An isoleucine on a β-strand lay at the heart of the binding site on the target, a response regulator from Brevibacillus, with loops and helices forming the surrounding surface. None of the binders described here was made or assayed, so all structures and binding effects are predictions.

Target sequence: MSTAMLYYLAWHEDDWLDEVLDRFPEINAIVPSVKTFELLAKQRESGEVERAVLVLNAAVEQERCKEFLRLFQEHPQLSADPLYIVGLKPEEEEAWQEAYPHAKIIVITGFAVEFDYDAVLARMEIDLEGAH

Starting minibinder, 67 residues: NETPEEKARVIRRLIGLVYGAHAAGLSDDVIVAVNLLRQQAAASGNSRIDLEEARRVVEEALIEKAQ

Structure prediction before any mutation:
């Protein structure tokens, strides 16, 4: 039984999923629905999963993403887990960072081929190991 | 005996079923069930059994939705 899990939460397959999967082949890739939240909460409350790292791609279905984030922030155990938000447009970053101050928001500016995915994935790996 | 490369391909197919089920409008309960099979497959020595079960779950749900 794994003591830590990485979740990639997105409404469809995308380039972020490809990058995360290449680094973390046992990732939990699923939609950020209320039922997904219920699974996360159940696994944490039972002790089956001791820590998680969540990566939410909020490029689409942003209202449903915000509903998930509300539930996440209200949960006493899950709300302490590292949270990454990806997929936002540059002009959206400030408002989302203000609404979710504990989130690590990653915005790709310029050419996507030049973006250093490895630096972000290395931070996620450190968070999975529980160094913080 | 299952190789790491074979398991990785099964896992990628299971992720594809998660998103395929969502795109087809299947319930979130079905989508969570497929993800649980993916978690089981990751720990399994024979992940193809979990993939076959996930395909059956999705196929049955598609038939049910069509009615």
């Amino acid at each position: 039984m794994s003591t830590a899990m990485l979740y990639y939460l997105a409404w469809h397959e995308d380039d972020w999923l490809d990058e995360v999967l290449d680094r973390f082949p046992e990732i939990n890739a699923i939609v950020p629905s209320v039922k997904t939240f219920e699974l996360l909460a159940k696994q944490r409350e039972s002790g089956e999963v001791e820590r998680a790292v969540l990566v939410l791609n909020a490029a689409v279905e942003q209202e449903r993403c915000k509903e998930f984030l509300r539930l996440f922030q209200e949960h006493p155990q899950l709300s302490a887990d590292p949270l990454y938000i990806v997929g936002l447009k540059p002009e959206e970053e400030e408002a989302w960072q203000e609404a979710y101050p504990h989130a690590k928001i990653i915005v790709i500016t310029g050419f996507a081929v030049e973006f250093d995915y490895d630096a972000v994935l290395a931070r996620m790996e450190i968070d999975l190991e529980g160094a913080h | 005996n299952e190789t790491p490369e074979e398991k990785a391909r099964v896992i990628r197919r299971l992720i594809g079923l998660v998103y395929g089920a969502h795109a087809a409008g299947l319930s979130d309960d079905v989508i969570v069930a497929v993800n649980l099979l993916r978690q089981q497959a990751a720990a399994s020595g024979n992940s193809r059994i979990d993939l076959e079960e996930a395909r059956r779950v999705v196929e049955e749900a598609l038939i049910e939705k069509a009615q």

That isoleucine, target Ile30, met binder Val18 and Tyr19 from helix 1 and Ile31 and Asn35 from helix 2. Helix 1 also reached target Leu21 and the Trp11–Glu13 loop, while helix 2 extended from target Lys35 and Arg64 past Leu39 to Asn28 and Glu26. Each candidate was an edited copy of the best binder so far, termed the parent, and was compared with it.

## Candidate 1: V32W

V32W was predicted to impair binding severely. In helix 2, binder Val32 had rested against target Lys35 and Leu39. Tryptophan kept Leu39 but exchanged Lys35 for Ile30, and binder Tyr19, Asp28 and Asp29 lost packing with target Ile30, Ser33 and Lys35, respectively. The bulky ring may have disturbed the fit of its neighbors, and Val32 was retained.

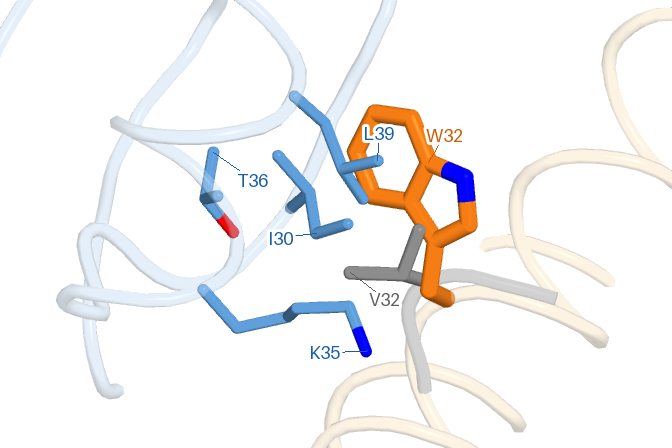
V32W, with the old side chain in gray, the new one in orange, and target Ile30, Lys35, Thr36 and Leu39 in blue. Only one of the repeated predictions is pictured each time, with dashes for its possible hydrogen bonds; a bond that most other predictions lack is treated as absent in the text.

## Candidate 2: I31E

Relative to the parent, I31E was expected to bind far worse. Binder Ile31, in helix 2, had touched target Ile30, whereas the variant could not be placed reliably. Burying a carboxylate against this nonpolar side chain would plausibly be costly, and the edit was dropped.

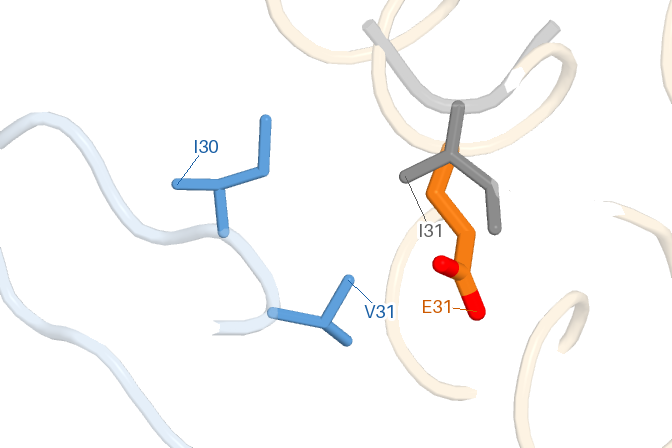
I31E beside target Ile30 and Val31.

## Candidate 3: R12N+Q39K

The computed effect of R12N+Q39K on target engagement was a large reduction. Binder Arg12 in helix 1 had lain against target Leu21, and binder Gln39 in helix 2 had hydrogen-bonded to target Asn28 and Gln43. No dependable complex emerged. Asparagine lacks arginine's reach and lysine cannot accept hydrogen bonds as glutamine does, so either edit could have been responsible. Neither was kept.

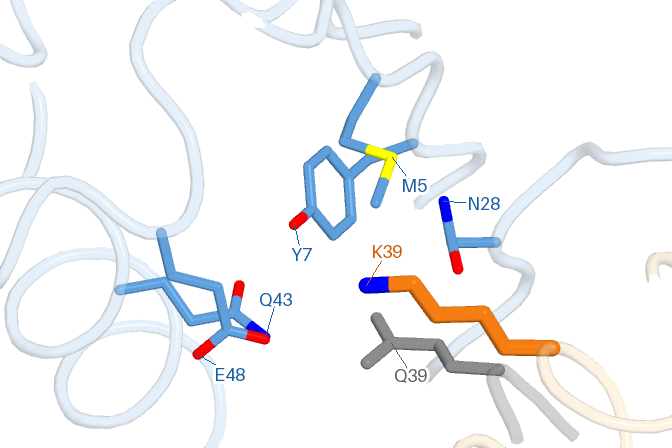
Q39K with target Met5, Tyr7, Asn28, Gln43 and Glu48.

## Candidate 4: N35L

Once N35L was in the sequence, predicted affinity was higher. Binder Asn35, in helix 2, had contacted target Ile30, and leucine preserved that contact while also reaching target Asn28. Replacing a polar amide with a hydrocarbon of similar size probably gave Ile30 a more suitable partner. Although binder Tyr19 lost packing with target Trp11, and binder Gln39 with target Asn28, this candidate became the parent.

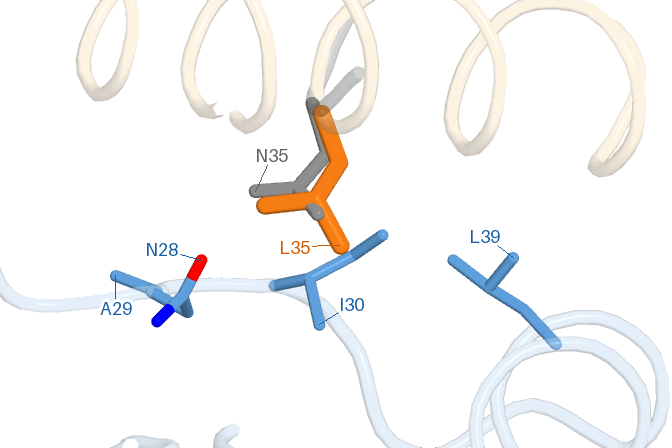
N35L among target Asn28, Ala29, Ile30 and Leu39.

## Candidate 5: I49K

I49K was predicted to weaken binding and was discarded. Binder position 49 lay in helix 3, where neither isoleucine nor lysine made lasting contact with the target. The contacts therefore did not explain the result.

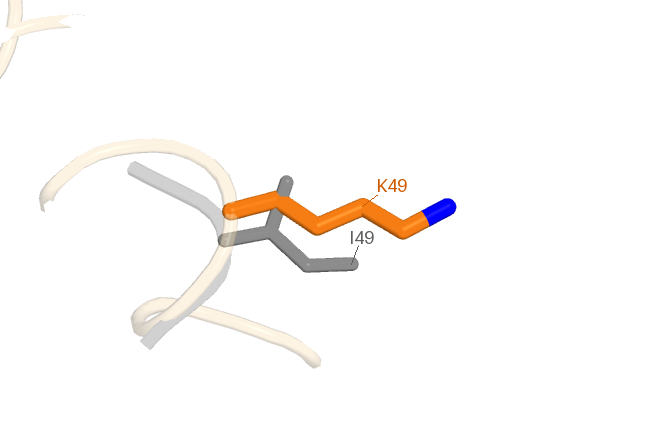
I49K, with no target residue near enough to be drawn.

## Candidate 6: L35V

Compared with the parent, L35V was modelled as binding far more weakly. Binder Leu35 had spanned target Asn28 and Ile30, but the valine variant found no reliable binding position. Hydrophobicity alone seemed insufficient: valine is shorter, and its branch next to the backbone suits helices less well. Leu35 stayed.

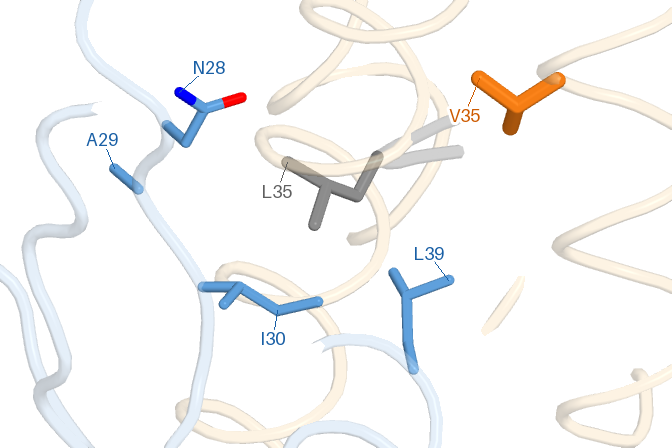
L35V laid onto the parent's pose, with target Asn28, Ala29, Ile30 and Leu39.

## Candidate 7: Y19W

Predicted target engagement fell sharply with Y19W. Binder Tyr19, in helix 1, had nestled among target Ala10, His12, Glu13 and Ala29–Val31, hydrogen-bonding to the backbone of Ala10 and Ile30. The variant's placement was uncertain, but the larger indole may have been too big for this pocket. Tyrosine was retained.

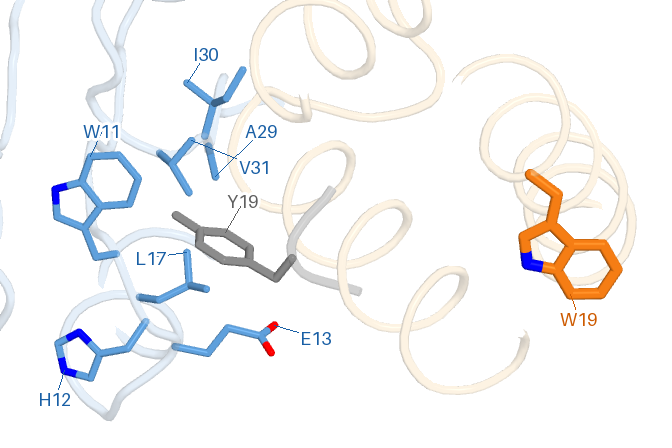
Y19W superimposed on the parent's pose, with target Trp11–Glu13, Leu17 and Ala29–Val31.

## Candidate 8: Y19T+L36E

With Y19T+L36E in place, expected affinity was much lower. The edits removed the binder's Tyr19 ring from its pocket and put a charge where binder Leu36, in helix 2, had met target Leu39. Either could have cost nonpolar packing, but their effects were not separated and no trustworthy complex was obtained. Both were dropped.

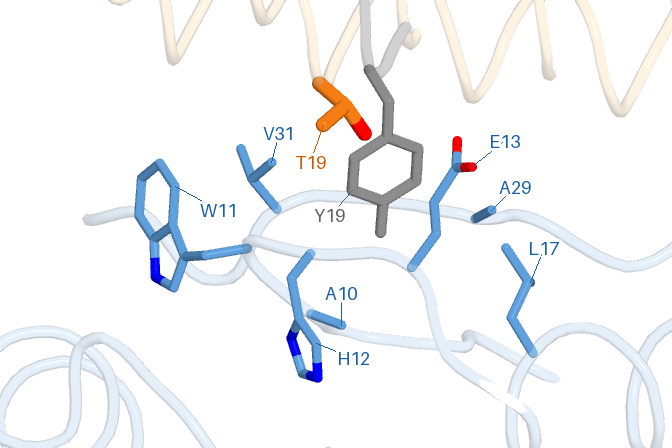
Y19T with target Ala10–Glu13, Leu17, Ala29 and Val31.

## Candidate 9: Y19I+V32F

Y19I+V32F was computed to impair binding greatly, and its bound arrangement was unresolved. Branched isoleucine may have been a poor substitute for the flat ring at binder position 19. Phenylalanine at binder position 32 may also have crowded target Lys35 and Leu39, consistent with V32W. Neither edit could be singled out, and the parent stood.

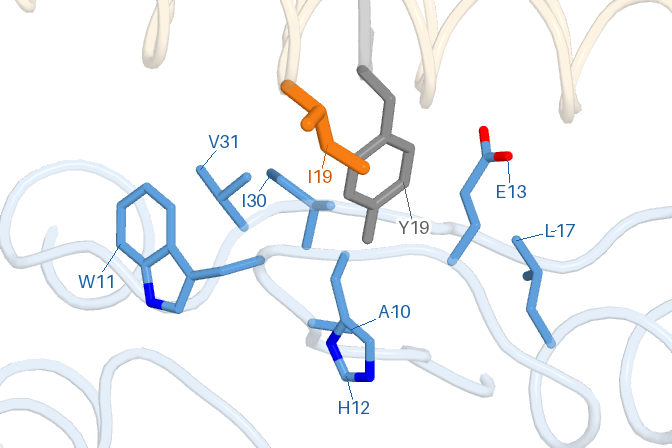
Y19I with target Ala10–Glu13, Leu17, Ile30 and Val31.

## Candidate 10: L35W

Relative to the parent, L35W was predicted to bind worse. Tryptophan kept leucine's contacts with target Asn28 and Ile30 and added Tyr7, Leu39 and Leu40. However, binder Asp29, Val32 and Arg38 lost packing with target Lys35, Leu39 and Glu26, respectively. The ring apparently gained its contacts at the expense of the rest of helix 2, and Leu35 was kept.

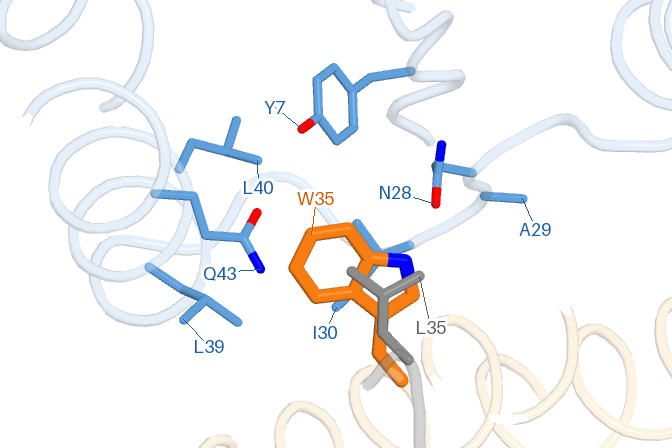
L35W amid target Tyr7, Asn28–Ile30, Leu39, Leu40 and Gln43.

## Candidate 11: I31P+R38M

The modelled effect of I31P+R38M on target engagement was an improvement. Proline preserved the contact with target Ile30 from early in binder helix 2, where a helix tolerates it more readily. Further along, methionine still touched target Asn28 but gave up arginine's hydrogen bonds to that residue and to the backbone of Glu26 and Ile27.

Binder Ile11, Ile15 and Tyr19 meanwhile gained contacts with target Glu26, Ile27 and Trp11, respectively, so better seating of helix 1 may have outweighed the lost bonds. Neither edit could be credited alone, and both passed into the new parent.

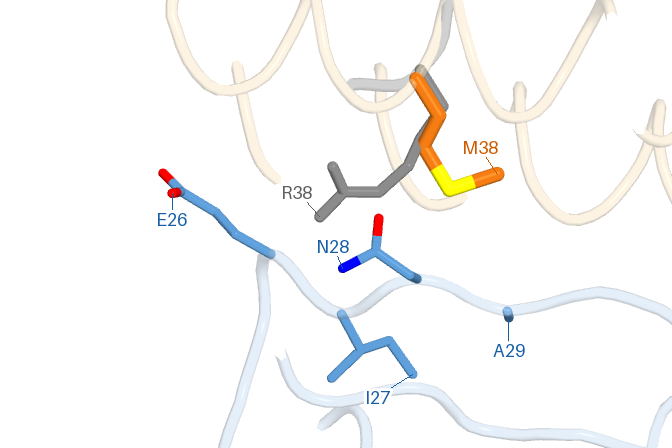
R38M alongside target Glu26, Ile27, Asn28 and Ala29.

## Candidate 12: Y19F

Once Y19F was introduced, predicted affinity was essentially unchanged. Phenylalanine lost the hydrogen bonds to the backbone of target Ala10 and Ile30, but preserved the ring's packing and added target Leu17 and Ala29. This suggested that the ring mattered more than the hydroxyl. The parent kept Tyr19.

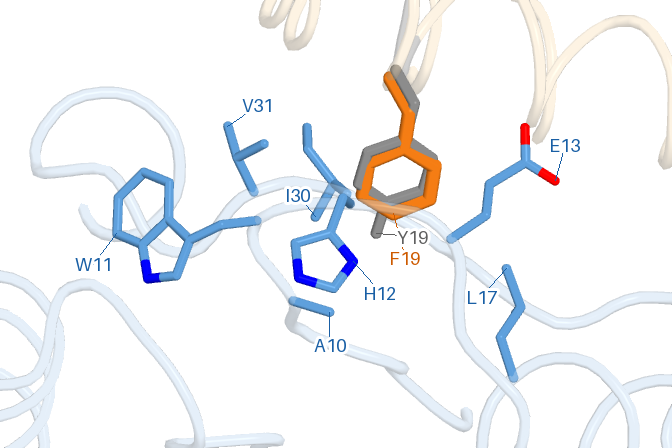
Y19F among target Ala10–Glu13, Leu17, Ile30 and Val31.

## Candidate 13: I11T

I11T was expected to make little difference to binding. Binder Ile11, in helix 1, had leaned on target Glu26, whereas threonine only grazed target Leu21, Pro25 and Ile27. Binder Ile15 also lost touch with target Ile27. These contacts seemed to contribute little, and the edit was not adopted.

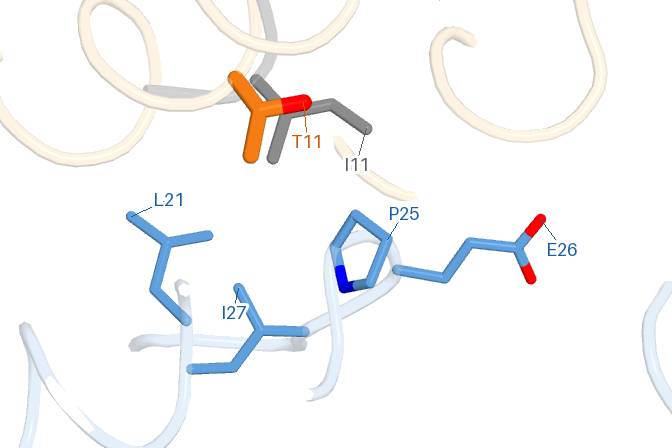
I11T near target Leu21, Pro25, Glu26 and Ile27.

## Candidate 14: I15D+M38F

Against the parent, I15D+M38F was predicted to bind far worse. Binder Ile15, in helix 1, had covered target Leu21, Ile27 and Ala29, of which aspartate kept only Ala29. Binder Phe38 reached target Glu26 and Ile27 as well as Asn28, and binder Lys7 gained a salt bridge to Glu26. Placing a charge on the nonpolar patch was a likely cause, although the phenylalanine could not be excluded. Both edits were discarded.

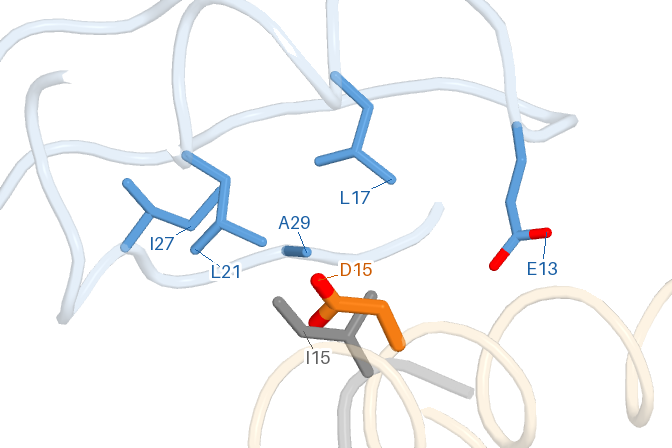
I15D with target Glu13, Leu17, Leu21, Ile27 and Ala29.

## Candidate 15: P31A

Computed target engagement with P31A was comparable to the parent's. Alanine touched target Ile30 as proline had, suggesting that a small nonpolar side chain sufficed and that proline's rigidity was not required. Pro31 remained in the binder.

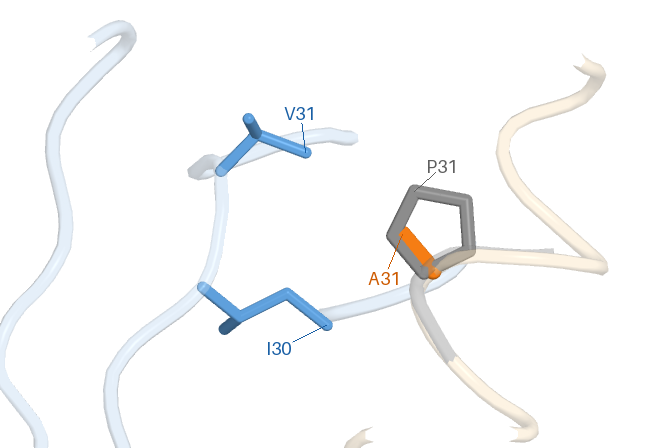
P31A next to target Ile30 and Val31.

## Candidate 16: D28E

With D28E in the sequence, modelled affinity stayed about the same. Near the start of binder helix 2, glutamate maintained the salt bridge to target Arg64 and the packing with Lys35, while losing Ser33. The shared negative charge may explain why either length served. The parent kept Asp28.

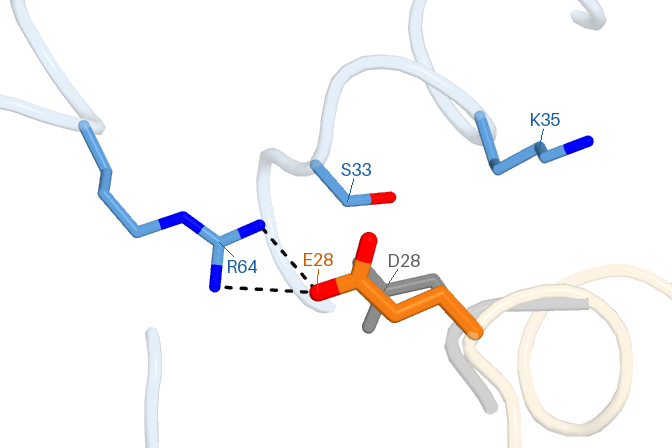
D28E with target Ser33, Lys35 and Arg64.

## Candidate 17: A42H

A42H was predicted to leave binding much as it was. In binder helix 2, histidine kept alanine's contact with target Glu26 and added a hydrogen bond to the backbone of target Ile27. Losses in helix 1, including the bond from binder Tyr19 to target Ala10, may have offset the gain. The edit was not carried forward.

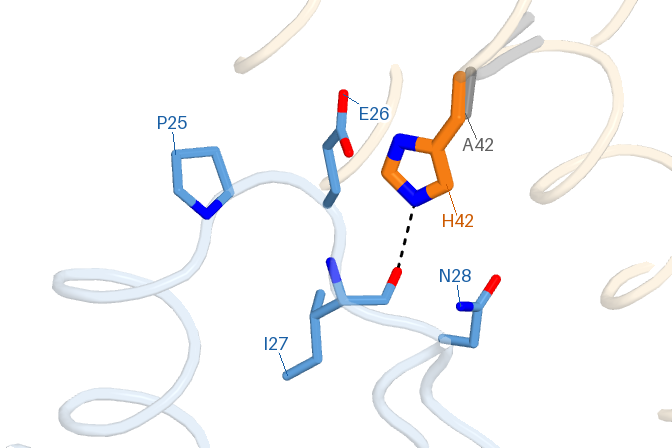
A42H beside target Pro25, Glu26, Ile27 and Asn28.

## Candidate 18: L36V

Relative to the parent, L36V was expected to bind about equally well. Both side chains reached target Leu39 from helix 2, so binder position 36 appeared to tolerate a shortening that position 35 had not. Leu36 was retained.

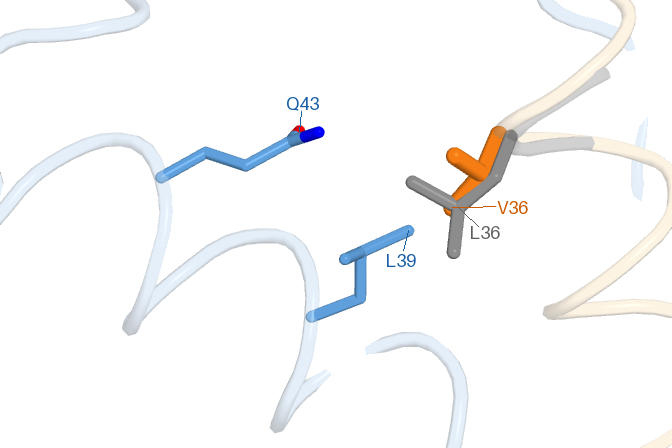
L36V near target Leu39 and Gln43.

## The resulting design and the target's preferences

The best design was candidate 11, which carried I31P+N35L+R38M. It had a confidently modelled interface and was predicted to bind far better than the starting minibinder.

Final sequence: NETPEEKARVIRRLIGLVYGAHAAGLSDDVPVAVLLLMQQAAASGNSRIDLEEARRVVEEALIEKAQ

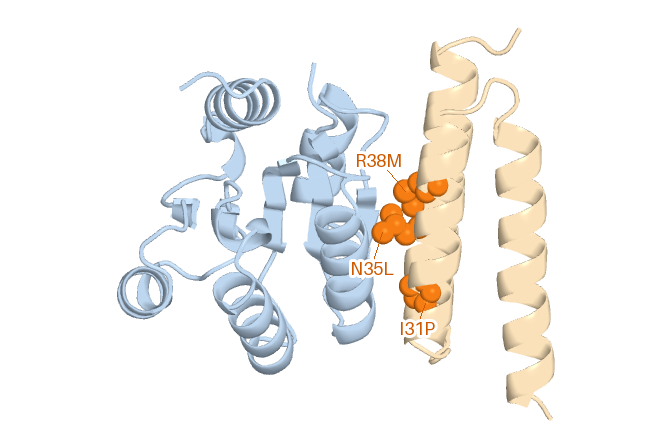
The whole final complex, with the target in pale blue, the binder in pale orange and side chains that differ from the start as orange spheres.

The predictions favored closely fitting nonpolar side chains around target Ile30. Binder position 19 did best with tyrosine or phenylalanine, and position 35 with leucine over asparagine, valine or tryptophan. Valine suited position 32, and proline or alanine served at 31. Binder Ile15 covered the target's Leu21 patch and Met38 met target Asn28, although both positions were only ever edited in pairs.

Toward the edges, the models accepted either acidic residue at binder position 28, opposite target Arg64, along with leucine or valine at 36, isoleucine or threonine at 11, and alanine or histidine at 42. They disfavored tryptophan at binder positions 19, 32 and 35, glutamate at 31 and, for reasons the contacts did not reveal, lysine at 49. Paired edits also cautioned, less conclusively, against acids at 15 and 36 and against disturbing binder Arg12 or Gln39. Overall, predicted binding depended more on matching side-chain size and polarity to the site than on adding contacts.